The target was a type III secretion protein from Pseudomonas, or possibly one domain of it.

Target sequence: MKLSNEQQDVLQLLAWLHLQCAKPERARVLLEVLLRADPLHRGGCRAAVVVALELGDWAGAERQCLALREAGESRPALWLCLSQAQQMAGRLEQAQASYAEYQRRKARP

Starting antibody Fv, numbered sequentially along each chain: VH: QVQLQQSGPRLVRPSQTLSLTCAISGDSSITSSGLYSWIRQSPSRGLEWLGRTDRLLKSVNKYAVSVESRITVNPDTSRNQFTLQLNSVTPEDTALYYCARTGDGDDSGLALAYWGQGTLVTVSS VL: QSALTQPASVSGSPGQSITISCTGTSSDIRNGWGVHWYQQHPDKAPKVLLYEDSKRASGVSSRFSGSKSGNTASLTISGLQAEDQADYHCQSLGSGPRIVFGGGTKLTVL

All structures and effects below came from comparing computational predictions, and none was measured.

Trial 1 combined heavy S29T with light L93F. Heavy S29 had only grazed target R104 and R108, while light L93 had rested against target A71. The pair was predicted to diminish binding, and the starting design remained the current lead. The variant could not be placed reliably on the target. Phenylalanine may have been too bulky beside A71, but neither mutation was tested alone.

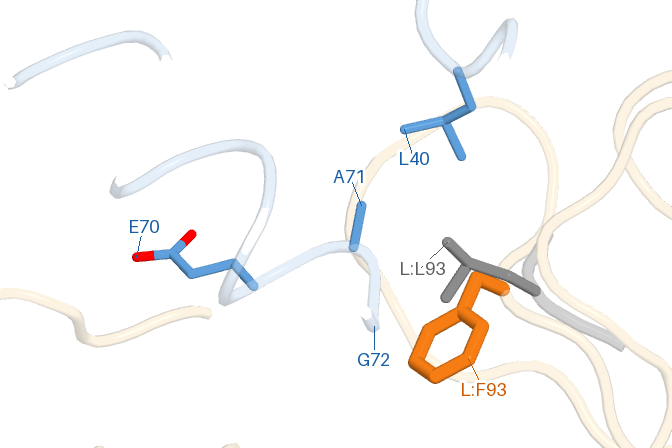
Light L93F beside target L40, E70, A71 and G72, with the old side chain in gray, the new one in orange and target residues in blue. Each close-up shows one of several predicted models, with close polar atoms joined by dashes; the text goes by what most predictions agree on, which may be fewer bonds.

Trial 2 paired heavy L35I with light N31Y. Heavy L35 had packed against target R69. Light N31 had hydrogen-bonded to target Q8, touched H41 and shared a backbone hydrogen bond with R42. A large boost in binding was predicted, and the variant became the current lead. Heavy I35 stayed against R69. Light Y31 kept the H41 and R42 contacts, lay across target N5, Q8 and D9, and hydrogen-bonded to D9 and the N5 backbone. Elsewhere, heavy K62 stopped packing against target E70, and heavy D104 lost its salt bridges to target R69 and R105. The tyrosine's wider coverage of the target's N-terminal helix plausibly outweighed these losses, although the isoleucine may also have contributed.

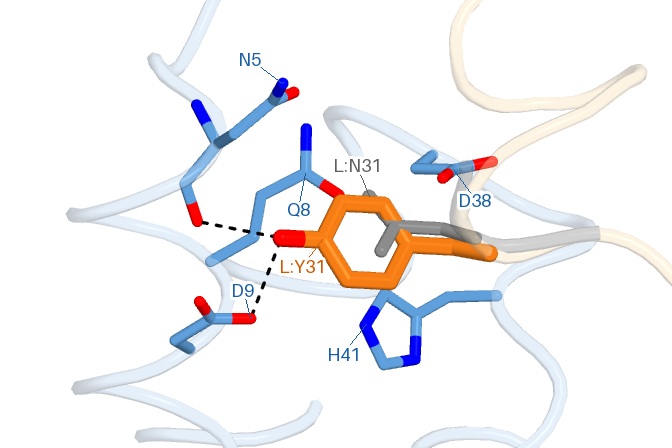
Light N31Y with target N5, Q8, D9, D38 and H41.

Trial 3 introduced heavy V60N, replacing a CDR-H2 valine that had leaned on target E70. This was predicted to diminish binding sharply. No dependable bound arrangement emerged. A likely explanation was that valine covered the nonpolar stem of the glutamate, a role poorly suited to a polar amide.

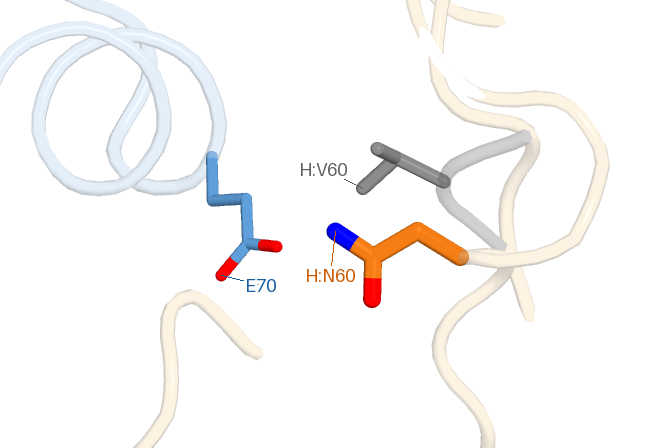
Heavy V60N near target E70, overlaid on the earlier design's pose.

In trial 4, heavy V60H accompanied light P97D. Both original residues had touched target E70, and the proline had also contacted target L40. Predicted binding was greatly diminished, and the position of the antibody was uncertain. Aspartate could have been repelled by E70, and histidine could have fitted the valine's site poorly, but the two effects were not separable.

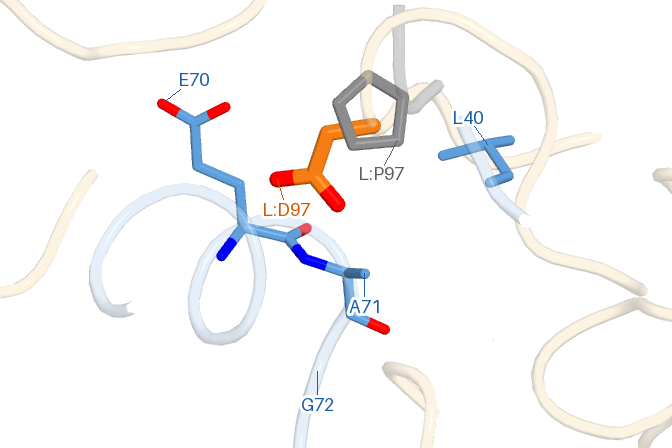
Light P97D with target L40, E70, A71 and G72, overlaid on the earlier design's pose.

Trial 5 tested heavy G103H, at a CDR-H3 glycine with no persistent target contact. The mutation was predicted to boost binding and was added to the current lead. The histidine made no lasting contact either. However, heavy D104 regained its salt bridge to target R69, and heavy S33 exchanged a backbone hydrogen bond to R69 for hydrogen bonds to target E101 and R105. The benefit therefore appeared indirect, perhaps because replacing a flexible glycine steadied the loop next to D104.

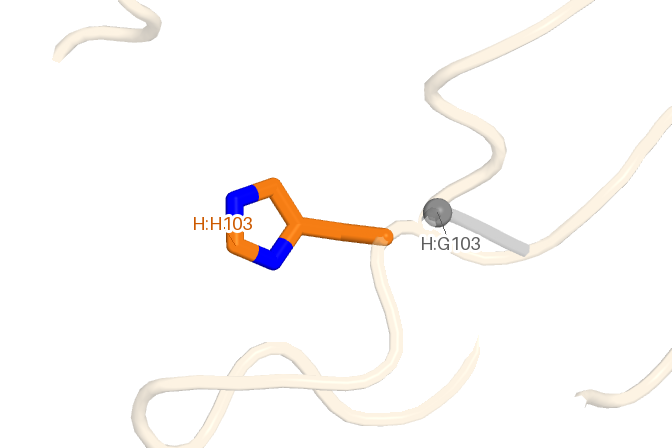
Heavy G103H, with no target residue near enough to be drawn.

Trial 6 made heavy R52K/L110R. Heavy R52 had packed against target E70 and hydrogen-bonded to its backbone, while heavy L110 had covered target A71 and G72. Together the mutations were predicted to diminish binding severely. The complex was too uncertain for contacts to be assigned. Lysine might have missed the backbone hydrogen bond, or a long, charged arginine might have been ill suited to the small, uncharged surface beneath L110.

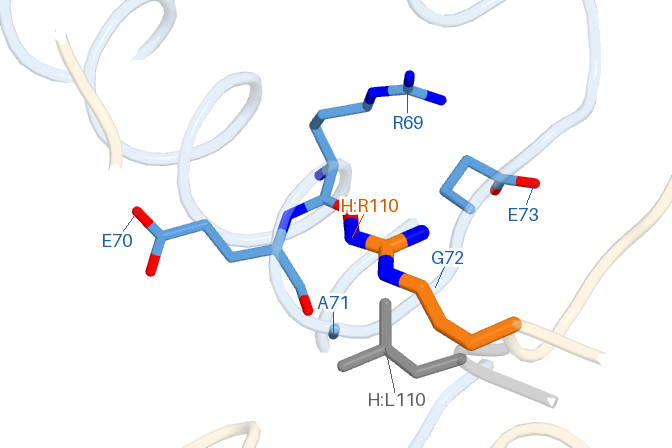
Heavy L110R with target R69, E70, A71, G72 and E73.

Trial 7 examined heavy S59M, at a CDR-H2 serine that had just brushed target L66 and E70. The prediction was for diminished binding. Methionine did pack against both residues, but neighboring heavy V60 lost its packing against target L66, R69 and E70. The longer side chain seemed to displace a more useful contact, and added hydrogen bonds from light Y31 to target D9 and from light G32 to target R42 did not compensate.

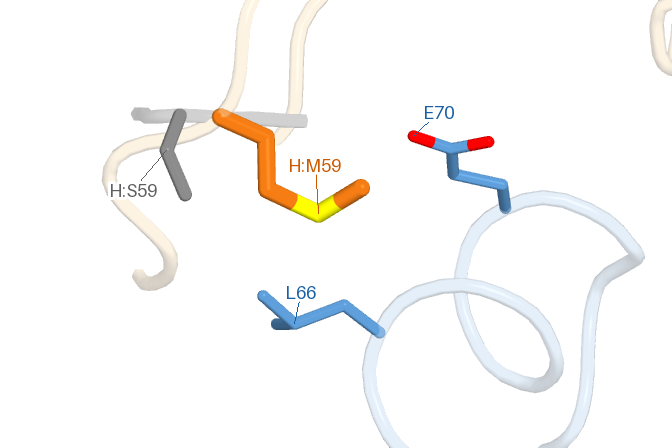
Heavy S59M beside target L66 and E70.

Trial 8 changed the same marginally contacting serine with heavy S59F. This too was predicted to diminish binding. The ring found no stable partner, heavy V60 lost target L66, and heavy S33 lost its hydrogen bonds to target E101 and R105, although other hydrogen bonds formed to target D38, R69 and S74. Taken with the methionine result, this suggested that bulk at heavy 59 disturbed the seating of V60.

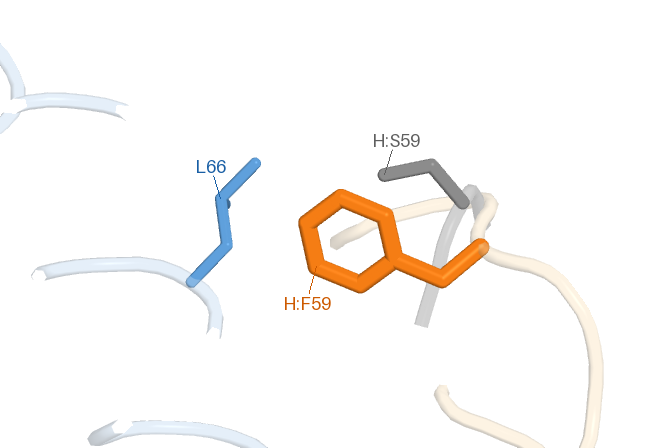
Heavy S59F near target L66.

Trial 9 joined heavy D104E to light R30Q. Heavy D104 had formed salt bridges with target R69 and R105, whereas light R30 had only skimmed target N5. Predicted binding was essentially unchanged, so the current lead was retained. Heavy E104 kept both salt bridges and added a hydrogen bond to target S74, while light Q30 made no consistent contact. Heavy D106 gained packing against target R75, and heavy R52 lost its hydrogen bond to the target E70 backbone. Keeping the negative charge at heavy 104 probably made the extra length tolerable.

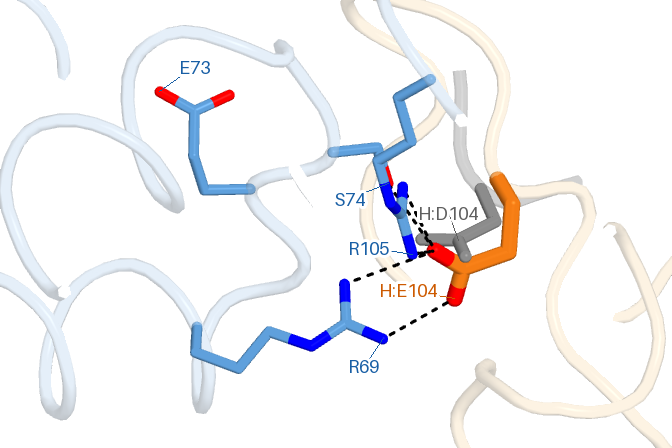
Heavy D104E with target R69, E73, S74 and R105.

Trial 10 applied heavy D54Y to a CDR-H2 aspartate that had formed a salt bridge with target R69. Binding was predicted to be strongly diminished, and no trustworthy binding mode was obtained. Tyrosine removed a countercharge for R69 and added a large ring, either of which could have disrupted this region.

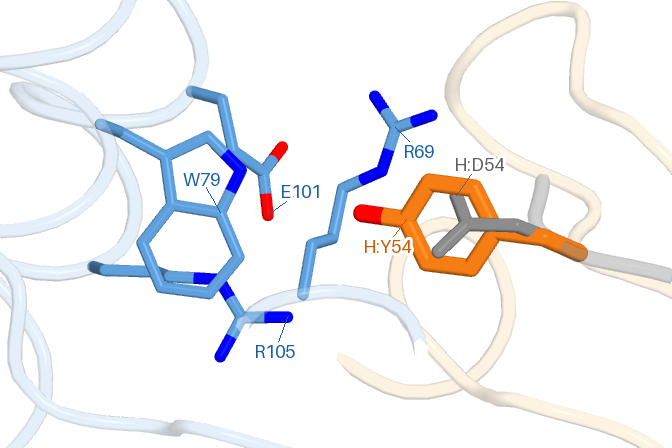
Heavy D54Y with target R69, W79, E101 and R105.

Trial 11 tested heavy D104N, at the aspartate that had paired with target R69 and R105. The substitution was predicted to diminish binding greatly. Asparagine formed a hydrogen bond to target R108 in place of the salt bridges, and relief of a like-charge approach between heavy R101 and R108 did not offset their loss. Because asparagine is nearly the same size as aspartate, charge was probably what mattered here.

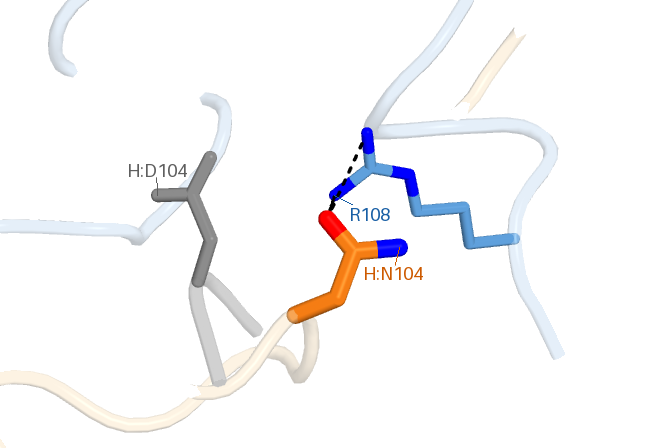
Heavy D104N near target R108, with the earlier binder overlaid on the new pose.

Trial 12 introduced heavy S29Y/S32Y in CDR-H1. Both serines had made glancing contact with target R104, and S29 also with target R108. The double mutation diminished predicted binding. Both tyrosines packed against R104, and heavy D106 reached target R75, but heavy S33 traded its hydrogen bonds to target E101 and R105 for a backbone hydrogen bond to R105. Accommodating the rings may have shifted the loop at a cost greater than the new packing repaid.

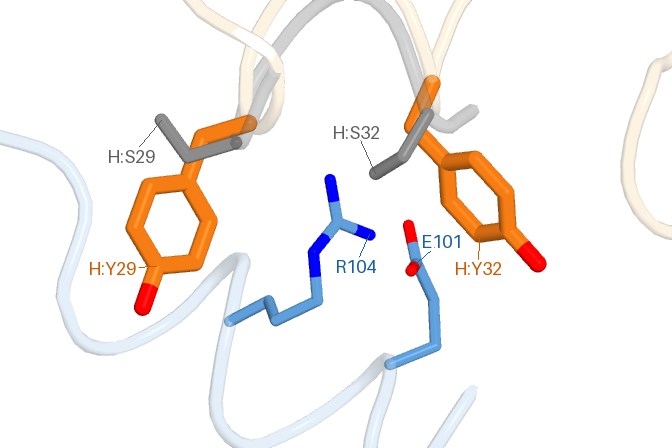
Heavy S29Y/S32Y with target E101 and R104.

Trial 13 made heavy D54N/D106I. Heavy D54 had been salt-bridged to target R69, and heavy D106 had scarcely reached target S74. Much diminished binding was predicted, with no reliable placement of the antibody. Loss of the charge facing R69 was the likelier cause, consistent with heavy D54Y, although an effect of the isoleucine could not be excluded.

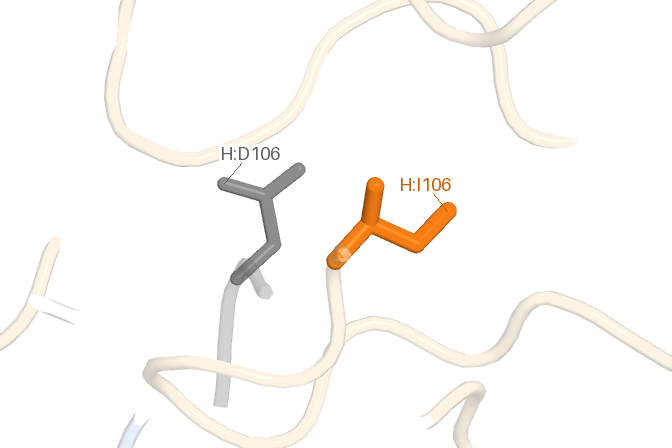
Heavy D106I, with no target residue within drawing range.

Trial 14 combined heavy G109Q with light R30S. The glycine had lightly contacted target A71 and G72, and the arginine had grazed target N5. These mutations were predicted to diminish binding. Heavy Q109 packed against target R42, light S30 held no regular contact, and light Y31 gained packing against N5. The contacts did not explain the decline.

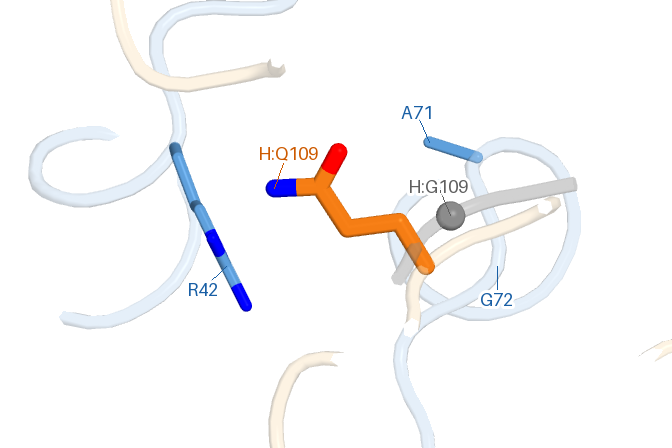
Heavy G109Q with target R42, A71 and G72.

Trial 15 tested light Y31R/P97A. In the model of the current lead, light Y31 had come to rest against target D38, and light P97 had packed against target E70 and A71. The pair was predicted to boost binding, and both mutations entered the current lead. Light R31 formed a salt bridge with target D9, lay along target N5 and hydrogen-bonded to its side chain and backbone. Light A97 touched target L40 and E70. Nearby, light R30 gained a salt bridge to D38 and packing against L40, and the light G32 backbone hydrogen-bonded to target R42. Matching the CDR-L1 arginines to the target's aspartates was a plausible source of the gain, though the alanine's share was unknown.

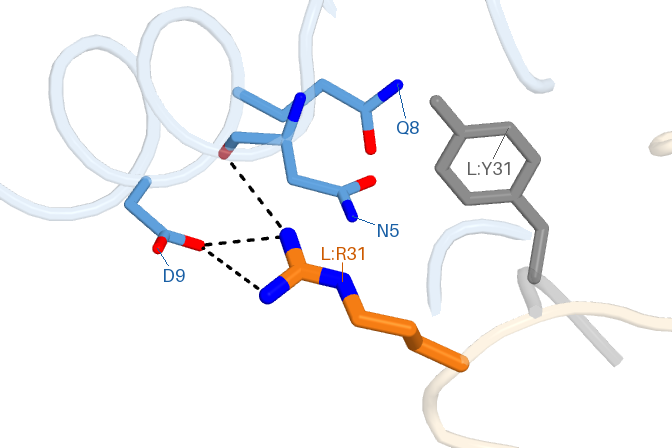
Light Y31R with target N5, Q8 and D9, with the earlier binder overlaid on the new pose.

Trial 16 examined heavy R52K alone, at the arginine that had packed against target E70 and hydrogen-bonded to its backbone. No appreciable change in binding was predicted, and the mutation was not carried forward. Lysine preserved the packing without the hydrogen bond, which thus appeared dispensable. This pointed to heavy L110R as the main liability in trial 6, although the current lead had changed in between.

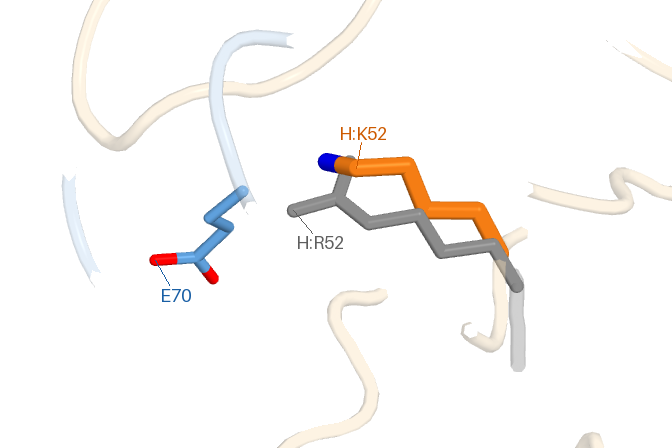
Heavy R52K beside target E70.

The best design overall was that of trial 15, which differed from the start by heavy L35I/G103H and light N31R/P97A. Together these mutations were predicted to boost binding greatly, and the interface was modelled with confidence.

Final sequence: VH: QVQLQQSGPRLVRPSQTLSLTCAISGDSSITSSGIYSWIRQSPSRGLEWLGRTDRLLKSVNKYAVSVESRITVNPDTSRNQFTLQLNSVTPEDTALYYCARTHDGDDSGLALAYWGQGTLVTVSS VL: QSALTQPASVSGSPGQSITISCTGTSSDIRRGWGVHWYQQHPDKAPKVLLYEDSKRASGVSSRFSGSKSGNTASLTISGLQAEDQADYHCQSLGSGARIVFGGGTKLTVL

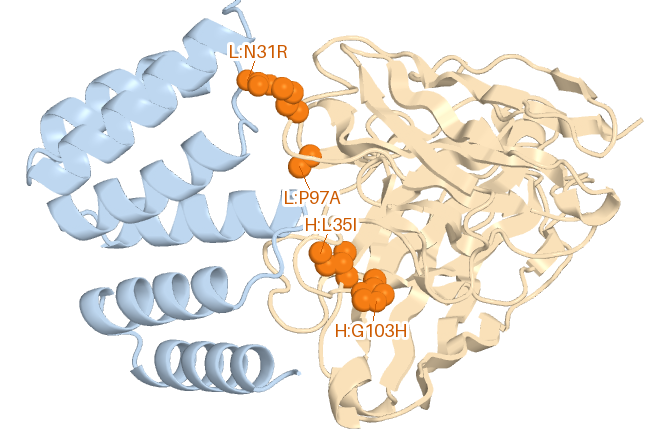
The whole final complex, with the target in pale blue, the binder in pale orange and side chains that differ from the start as orange spheres.

Overall, the predictions favored acidic side chains facing the target's arginines: aspartate at heavy 54 for target R69, and aspartate or glutamate at heavy 104 for R69 and R105. Around these charges they favored aliphatic packing, with heavy V60 on target L66 and E70 and, on evidence from paired mutations, heavy I35 on R69, heavy L110 on target A71 and G72, and light L93 on target L40 and A71. Heavy 52 accepted arginine or lysine against E70, and histidine was preferred to glycine at heavy 103 despite making no steady contact. Heavy L56 and L57 on target W79, and light W33 between target R42 and A71, also supported the modelled interface but were never varied.

On the light chain, the favored combination placed arginines at 30 and 31 opposite target D38 and D9, with a small nonpolar residue at 97. The predictions argued against neutralizing heavy 54 or 104, making heavy 60 polar, adding bulk at heavy 59 or placing tyrosines at both heavy 29 and 32. Less directly, they also disfavored arginine at heavy 110 and aspartate at light 97. Larger side chains at marginal positions often added contacts without boosting predicted binding, so preserving the existing salt bridges and packing appeared to matter more.